The target is a minor capsid protein with this sequence: MNGVKPIPAELLTDGAVLLTPTGSGYLRDNLDSVRIVRVSAITDYTTGRTRDCTELVMYFDCVNSSPSGTEFAAGQSLEYCGETYEVVSAELFAGEDPHHWRVKARKTGGEHI

The starting design is a 92-residue minibinder: SKRLKKEARLFYEVIKYYPDLAELFGDTLQNMSKKKAKELMGFLFKELKKDKEVSKKDILEIFSIILSNSVRAVDVFKELMQTDEEFKKFFN

Predicted complex (target, then binder):
């Protein structure tokens, strides 16, 4: 009975849109009851310069977040608060059963100028 | 504060069973003031310590994860080591 508990709904205060590429465009899935944390000022590892970049870290709980059964991968995008972020990594945390996803997505501000 | 105690308890309930979720706790500390982060970390520690089924090894693992992912958490941890005798005694 002491099984792994889902992330409590009280911590899952956010929503976003998942954009999955198709041959002709994107599939749009409304994500509900997720947790999103913003990280600003990401170093550009191709040039070593700090850019006007924002990274999102999104937590999707396999029980309490929706849609049920959603999976994540690099190549998708997240639309959050009117901005689009490219998924750069997605990791599924699981014990006996899937528990949650930790998804990192980045939006770069453009050139180094 | 009373909200921070409630939030710490929510984190405790999930982290005790799934320590890797301590990454969310560390990320959360990045988005709050240092004062609030210190209170939240202190409350999480108290919840973990009072649970007889949570060992010292478990608590060390959880805090290792928190500290690996958050500069704010490192700063707050150092402050607790200086200002909270129970915390200092546990982690020394």
């Amino acid at each position: 009975m002491n099984g792994v508990k889902p992330i409590p709904a009280e911590l899952l205060t956010d929503g976003a849109v998942l954009l999955t590429p198709t041959g002709s465009g994107y599939l749009r899935d409304n994500l509900d009851s997720v947790r999103i944390v913003r990280v600003s000022a990401i170093t550009d590892y191709t040039t070593g310069r700090t850019r006007d970049c924002t990274e999102l870290v999104m937590y999707f709980d396999c029980v309490n977040s929706s849609p049920s059964g959603t999976e994540f991968a690099a190549g998708q995008s997240l639309e959050y608060c009117g901005e689009t972020y490219e998924v750069v990594s997605a990791e599924l945390f699981a014990g006996e059963d899937p528990h949650h996803w930790r998804v990192k997505a980045r939006k770069t501000g453009g050139e180094h100028i | 504060s009373k909200r921070l105690k409630k939030e710490a308890r929510l984190f405790y309930e999930v982290i005790k069973y799934y320590p890797d979720l301590a990454e969310l706790f560390g990320d959360t500390l990045q988005n709050m003031s240092k004062k609030k982060a210190k209170e939240l970390m202190g409350f999480l520690f108290k919840e973990l310590k009072k649970d007889k089924e949570v060992s010292k090894k478990d608590i060390l693992e959880i805090f290792s994860i928190i500290l690996s992912n958050s500069v704010r958490a490192v700063d707050v941890f150092k402050e607790l080591m200086q200002t909270d005798e129970e915390f200092k005694k546990f982690f020394n």

The site joins the target's N-terminal stretch, including Val4, Ile7, Pro8 and Leu11, to strands carrying Val37, Tyr59, Phe93, His99, His100 and the charged Arg35 and Arg102. The binder meets it with its first two helices and their connecting loop.

All structures and binding effects here are computed, not measured. Each round makes substitutions in the baseline, the best binder so far, and they carry forward only if predicted binding improves.

## Round 1: Leu21 and Leu24

Binder Leu21 rests against target Ile7, Tyr59 and His100, while Leu24 meets Tyr59 through packing and a backbone hydrogen bond. What is the verdict on Leu21Gln with Leu24Ile?

Neutral; predicted binding is flat. In a different pose, Gln21 contacts target Phe93 and Arg102 and hydrogen-bonds to His100 and Arg102, while Ile24 meets target Val57 and Arg102. The new polar bonds may offset the lost leucine packing.

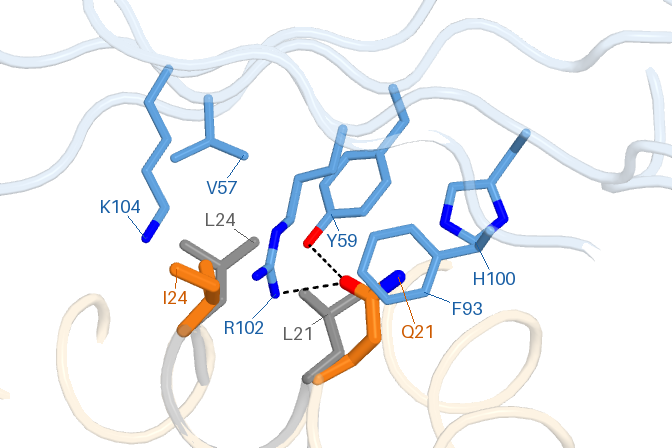
Leu21Gln and Leu24Ile, with the old binder overlaid on the new pose, old side chains in gray, new ones in orange, and target residues including Tyr59, His100 and Arg102 in blue. These views use one predicted model apiece and draw its polar contacts as dashes; the text goes by what most predictions agree on, which may be fewer bonds.

## Round 2: Tyr17, Tyr18 and Asp20

Binder Tyr17 grazes target Gly3, Val4 and Lys5. Tyr18 lies against target Val4, Phe93, His99 and His100 and hydrogen-bonds to the Ala94 backbone, while Asp20 touches Phe93. Do Tyr17His, Tyr18Leu and Asp20Ser sacrifice binding strength?

No, predicted strength is preserved. His17 grazes target Val4, Leu18 keeps Val4 and His99, and Ser20 keeps Phe93. The hydrogen bond from Tyr18 seems dispensable.

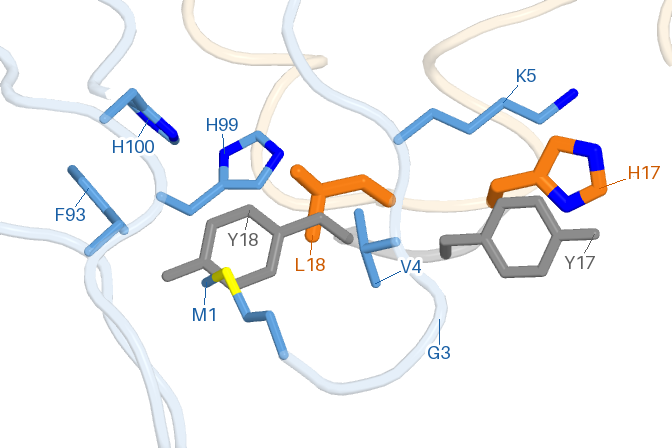
Tyr18Leu and Tyr17His with target Val4, Phe93, His99 and His100.

## Round 3: Glu7, Glu13 and Tyr18

Binder Glu7 brushes target Leu11 and Arg35, Glu13 brushes target Lys5, and Tyr18 fills the patch around target His99. Are Glu7Leu, Glu13Gly and Tyr18Gly a help, a hindrance or neither?

Neither, by the prediction. Leu7 and Gly13 remain marginal, Gly18 makes no lasting contact, and binder Leu10 loses target Leu11. Despite its broad footprint, the tyrosine ring appears unnecessary.

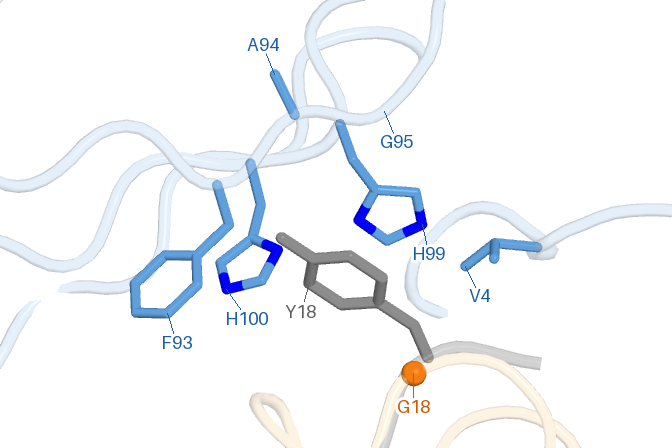
Tyr18Gly with target Val4, Phe93, His99 and His100.

## Round 4: Phe90

Binder Phe90, in helix 6, has no lasting contact with the target. In which direction does Phe90Tyr push binding?

Nowhere; modelled binding stays put. Tyr90 is also off the interface, so its added hydroxyl presumably finds no target partner.

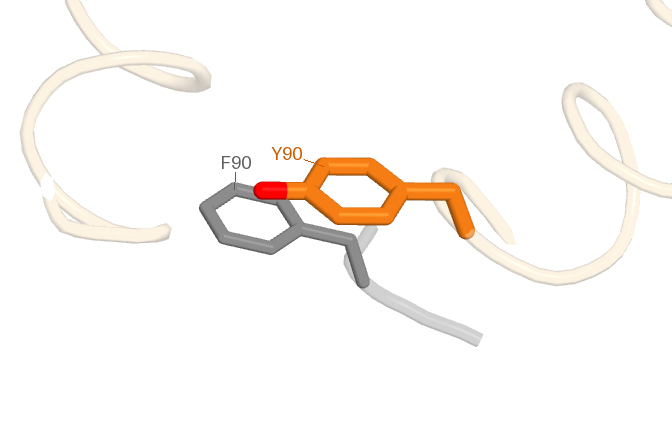
Phe90Tyr, with no target residue close enough to draw.

## Round 5: Glu13

Binder Glu13, in helix 1, only skims target Lys5. What is the expected effect of Glu13Ser?

It is expected to have essentially none. Ser13 skims target Pro8 instead, suggesting that any attraction between the glutamate and lysine adds little.

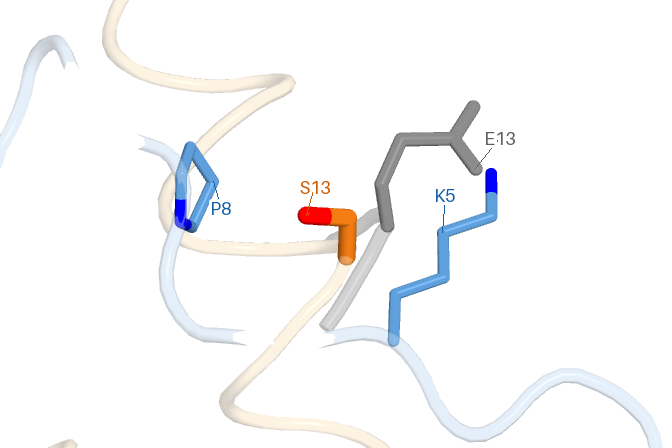
Glu13Ser with target Lys5 and Pro8.

## Round 6: Glu23

Binder Glu23, in helix 2, lies against target Arg102 and forms a salt bridge with it. Is Glu23Pro an upgrade over the baseline?

No, it is predicted to be a sideways move. Pro23 loses the salt bridge but still touches Arg102 and gains a backbone hydrogen bond to target Tyr59. That trade may be even, and proline is often easier to accommodate toward the start of a helix.

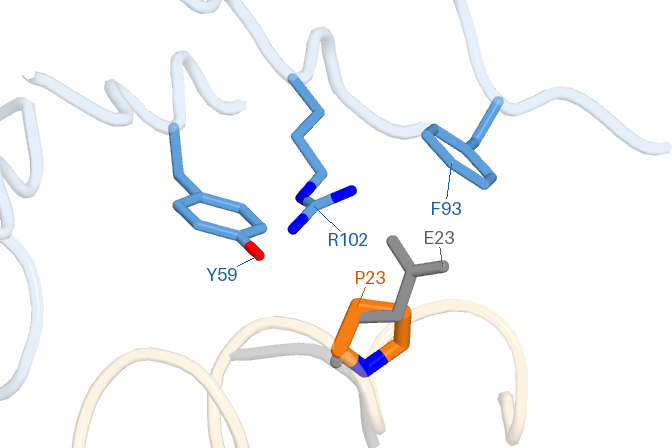
Glu23Pro with target Tyr59, Phe93 and Arg102.

## Round 7: Leu21

Binder Leu21, in helix 2, nestles among target Ile7, Tyr59 and His100. What verdict does Leu21Tyr earn?

Unfavourable; predicted binding goes down. No reliable pose emerges, so the new contacts are unknown. The rigid, bulky ring may fit poorly where leucine sits, whereas the slimmer, flexible glutamine of round 1 finds another arrangement.

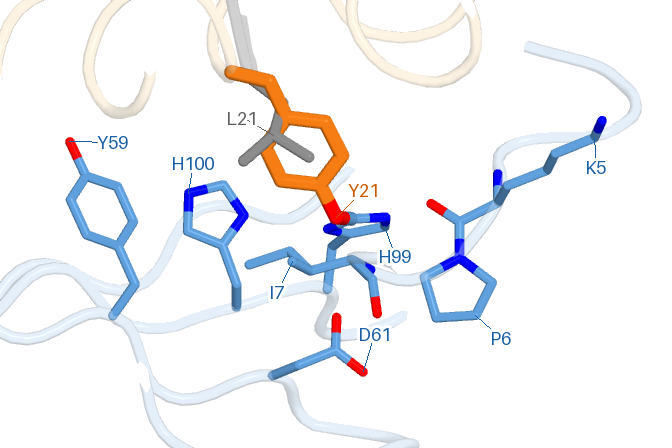
Leu21Tyr with target Ile7, Tyr59 and His100 among its neighbours.

## Round 8: Val14, Asp20 and Leu21

Binder Val14 touches target Pro8, Asp20 touches target Phe93, and Leu21 occupies the target's Ile7, Tyr59 and His100 cluster. Do Val14Asp, Asp20Leu and Leu21Lys give up binding strength?

Yes, predicted strength is sacrificed, and the binder cannot be placed reliably. Putting charges at two hydrophobic contacts is a plausible cause, since burying a charge costs its hydration, but no single substitution can be blamed.

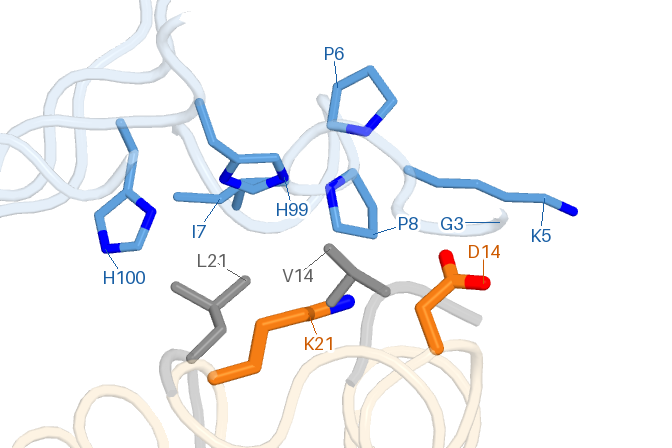
Val14Asp and Leu21Lys with target Ile7, Pro8, His99 and His100.

## Round 9: Leu10 and Tyr18

Binder Leu10 lies against target Pro8, Glu10 and Leu11, and Tyr18 spans target Val4, Phe93, His99 and His100. Do Leu10Ile and Tyr18Asp help or hinder?

Neither, really, as computed. Ile10 keeps target Glu10 and Leu11, and Asp18 keeps only Val4. Binder Glu23 gains packing against target Phe93, as does Asp27 against target Tyr59, which may compensate.

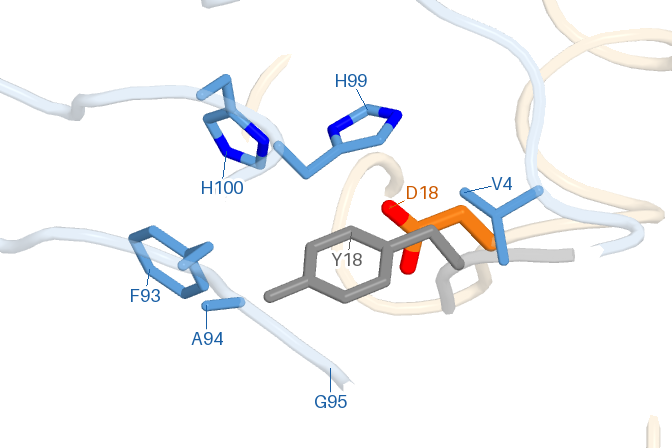
Tyr18Asp with target Val4, Phe93, His99 and His100.

## Round 10: Thr28

Binder Thr28, in helix 2, hydrogen-bonds to target Arg35. Which way does Thr28Ile move binding?

Upward, in the prediction, and this becomes the baseline. Ile28 cannot make that side-chain bond and only grazes Arg35, but contacts shift elsewhere. Binder Asp20 gains a hydrogen bond to target His100, Tyr18 bonds to the target's Gly95 backbone, and Glu13 settles against target Lys5.

Meanwhile, binder Leu10 and Glu23 lose their packing against target Leu11 and Arg102 respectively, and Leu24 loses its bond to Tyr59. Isoleucine suits a helix better than threonine does and may reseat helix 2, so the benefit is probably indirect.

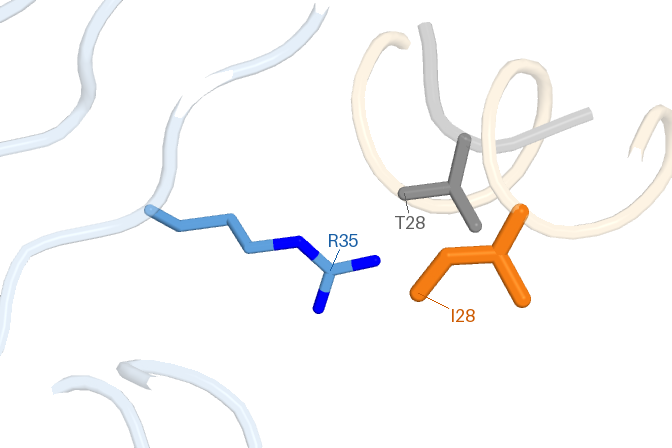
Thr28Ile with target Arg35.

## Round 11: Tyr18, Asp27 and Leu44

Binder Tyr18 now covers target Val4, Phe93, Ala94, His99 and His100 and bonds to Gly95. Asp27 touches target Val37, while Leu44, in helix 3, is off the interface. What effect is expected from Tyr18Gln, Asp27Leu and Leu44Phe?

They are expected to enhance binding, and all three enter the baseline. Gln18 keeps only target His99, Leu27 reaches target Val37 and Val57, and Phe44 makes no lasting contact. Binder Leu10, Val14 and Tyr17 pick up target Leu11, Ile7 and Gly3 respectively, while Glu13 loses Lys5.

A leucine plausibly suits two nonpolar valines better than a carboxylate does, though its share of the gain is not isolated.

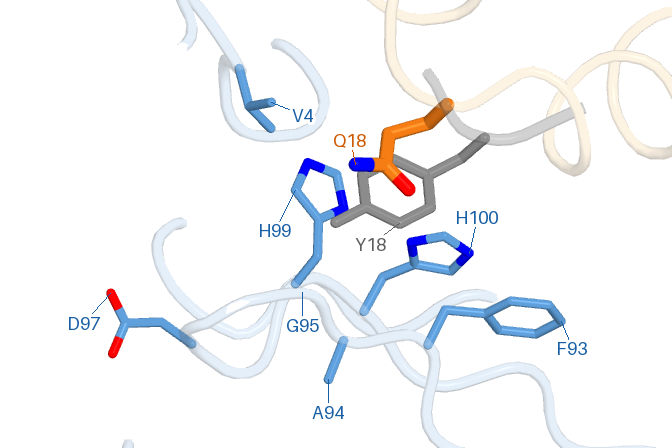
Tyr18Gln with target Val4, Phe93, Gly95, His99 and His100.

## Round 12: Arg3 and Lys38

Neither binder Arg3, in helix 1, nor Lys38, in helix 3, holds a contact with the target. Is Arg3Glu with Lys38Leu an upgrade?

Yes, it is a predicted upgrade, and both carry forward. Neither new residue engages the target, so contacts do not explain the gain. The binder's reduced positive charge might suit a site bearing arginines and lysines, but that is conjecture.

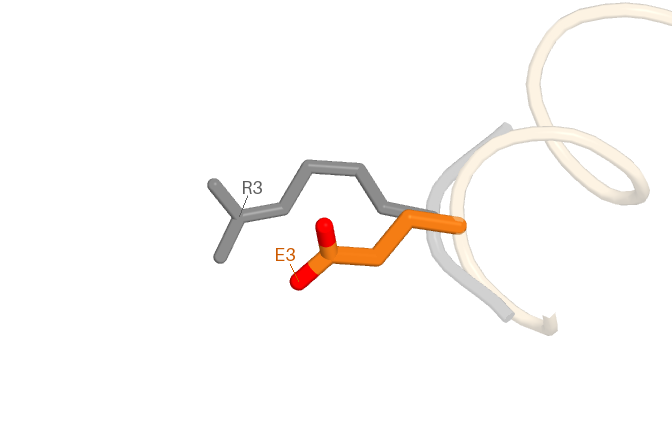
Arg3Glu, with no target residue within drawing range.

## Round 13: Ser33 and Lys88

Binder Ser33, in a loop, and Lys88, in helix 6, lie outside the interface. How should Ser33Asn with Lys88Gln be judged?

As neutral; computed binding is flat. Both new residues stay off the target. Evidently, removing a positive charge does not always help.

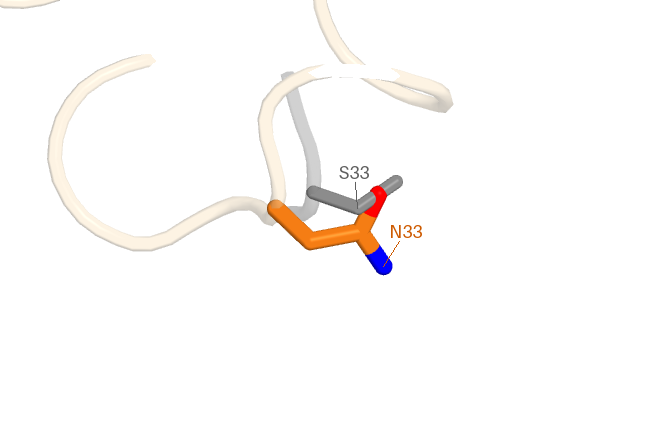
Ser33Asn, with no target residue near enough to show.

## Round 14: Leu21 and Ile28

Binder Leu21 still sits among target Ile7, Tyr59 and His100, while Ile28 brushes target Arg35 and Val37. Do Leu21Ala and Ile28Phe sacrifice binding strength?

Yes, the predicted loss is large, and no dependable pose remains. Alanine is probably too small to fill leucine's place, which fits the sensitivity seen in round 7, although the bulky Phe28 could also contribute.

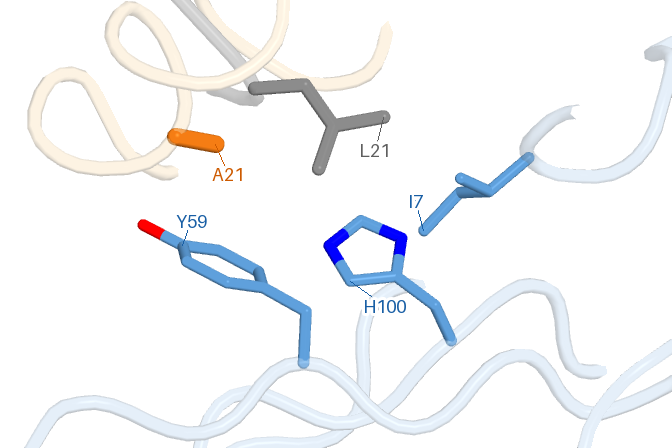
Leu21Ala with target Ile7, Tyr59 and His100.

## Round 15: Pro19

Binder Pro19 begins helix 2 without engaging the target. Is Pro19His a help, a hindrance or neither?

Neither, according to the prediction. His19 makes no lasting contact either, and the helix seems not to depend on proline's rigidity here.

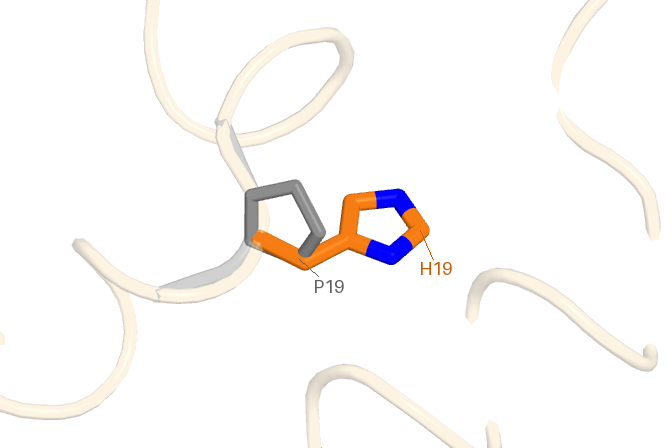
Pro19His, with no target residue close enough to appear.

## Round 16: Leu29

Binder Leu29, in helix 2, has no persistent target contact. Where does Leu29Val push binding?

Nowhere; predicted binding stays put, as does the baseline. Val29 remains off the interface, and although neighbouring Ile28 now rests against target Arg35, that contact apparently adds little.

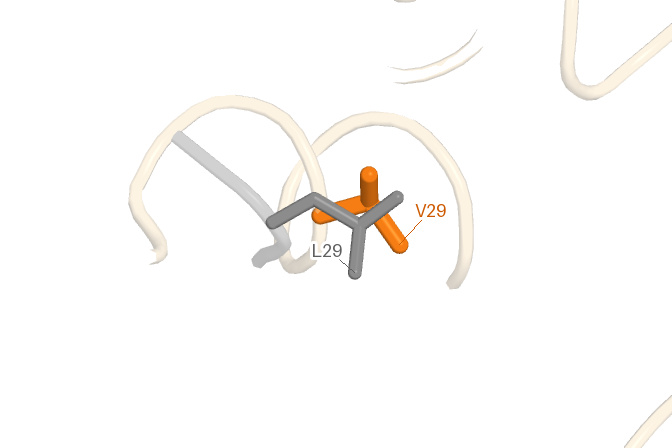
Leu29Val, with no target residue near enough to draw.

## What does this target want?

The best design comes from round 12 and carries Arg3Glu, Tyr18Gln, Asp27Leu, Thr28Ile, Lys38Leu and Leu44Phe. Its interface is confidently modelled, and it is predicted to bind far better than the starting design.

Its sequence is: SKELKKEARLFYEVIKYQPDLAELFGLILQNMSKKKALELMGFFFKELKKDKEVSKKDILEIFSIILSNSVRAVDVFKELMQTDEEFKKFFN

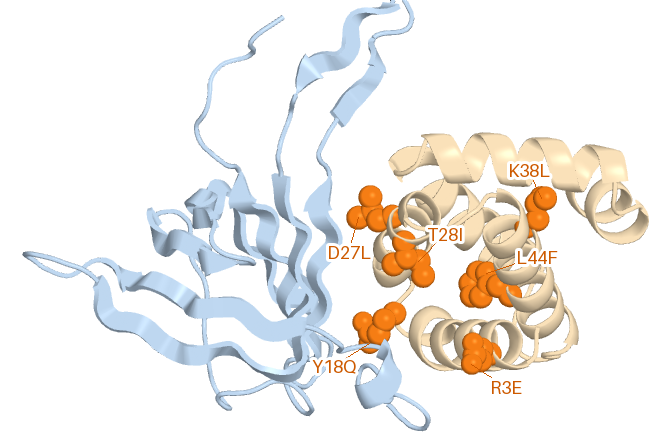
The whole final complex, with the target in pale blue, the binder in pale orange and side chains that differ from the start as orange spheres.

The predictions favour a hydrophobic face across two binder helices. On helix 1, Leu10, Phe11 and Val14 cover target Ile7, Pro8 and Leu11. On helix 2, Leu21 fits among target Ile7, Tyr59 and His100, Leu24 meets target Arg35 and Tyr59, and Leu27 covers target Val37 and Val57. At binder position 28, isoleucine is favoured over threonine, the only gain traced to a single substitution.

Polar contacts border this face: binder Asp20 hydrogen-bonds to target His100, and Glu23 bonds to target Tyr59 and forms salt bridges with Arg102 and Lys104. Acidic side chains suit these partners, though both are replaceable in the starting design. Binder position 18 accepts small, polar or nonpolar residues.

The predictions argue most against disturbing binder Leu21, which is changed in every round that loses ground. Tyrosine is harmful alone, lysine and alanine appear in losing combinations, and glutamine only breaks even alongside Leu24Ile in a different pose. They favour keeping a medium-sized aliphatic side chain there, and avoiding bulky rings, cavities and buried charges at that spot.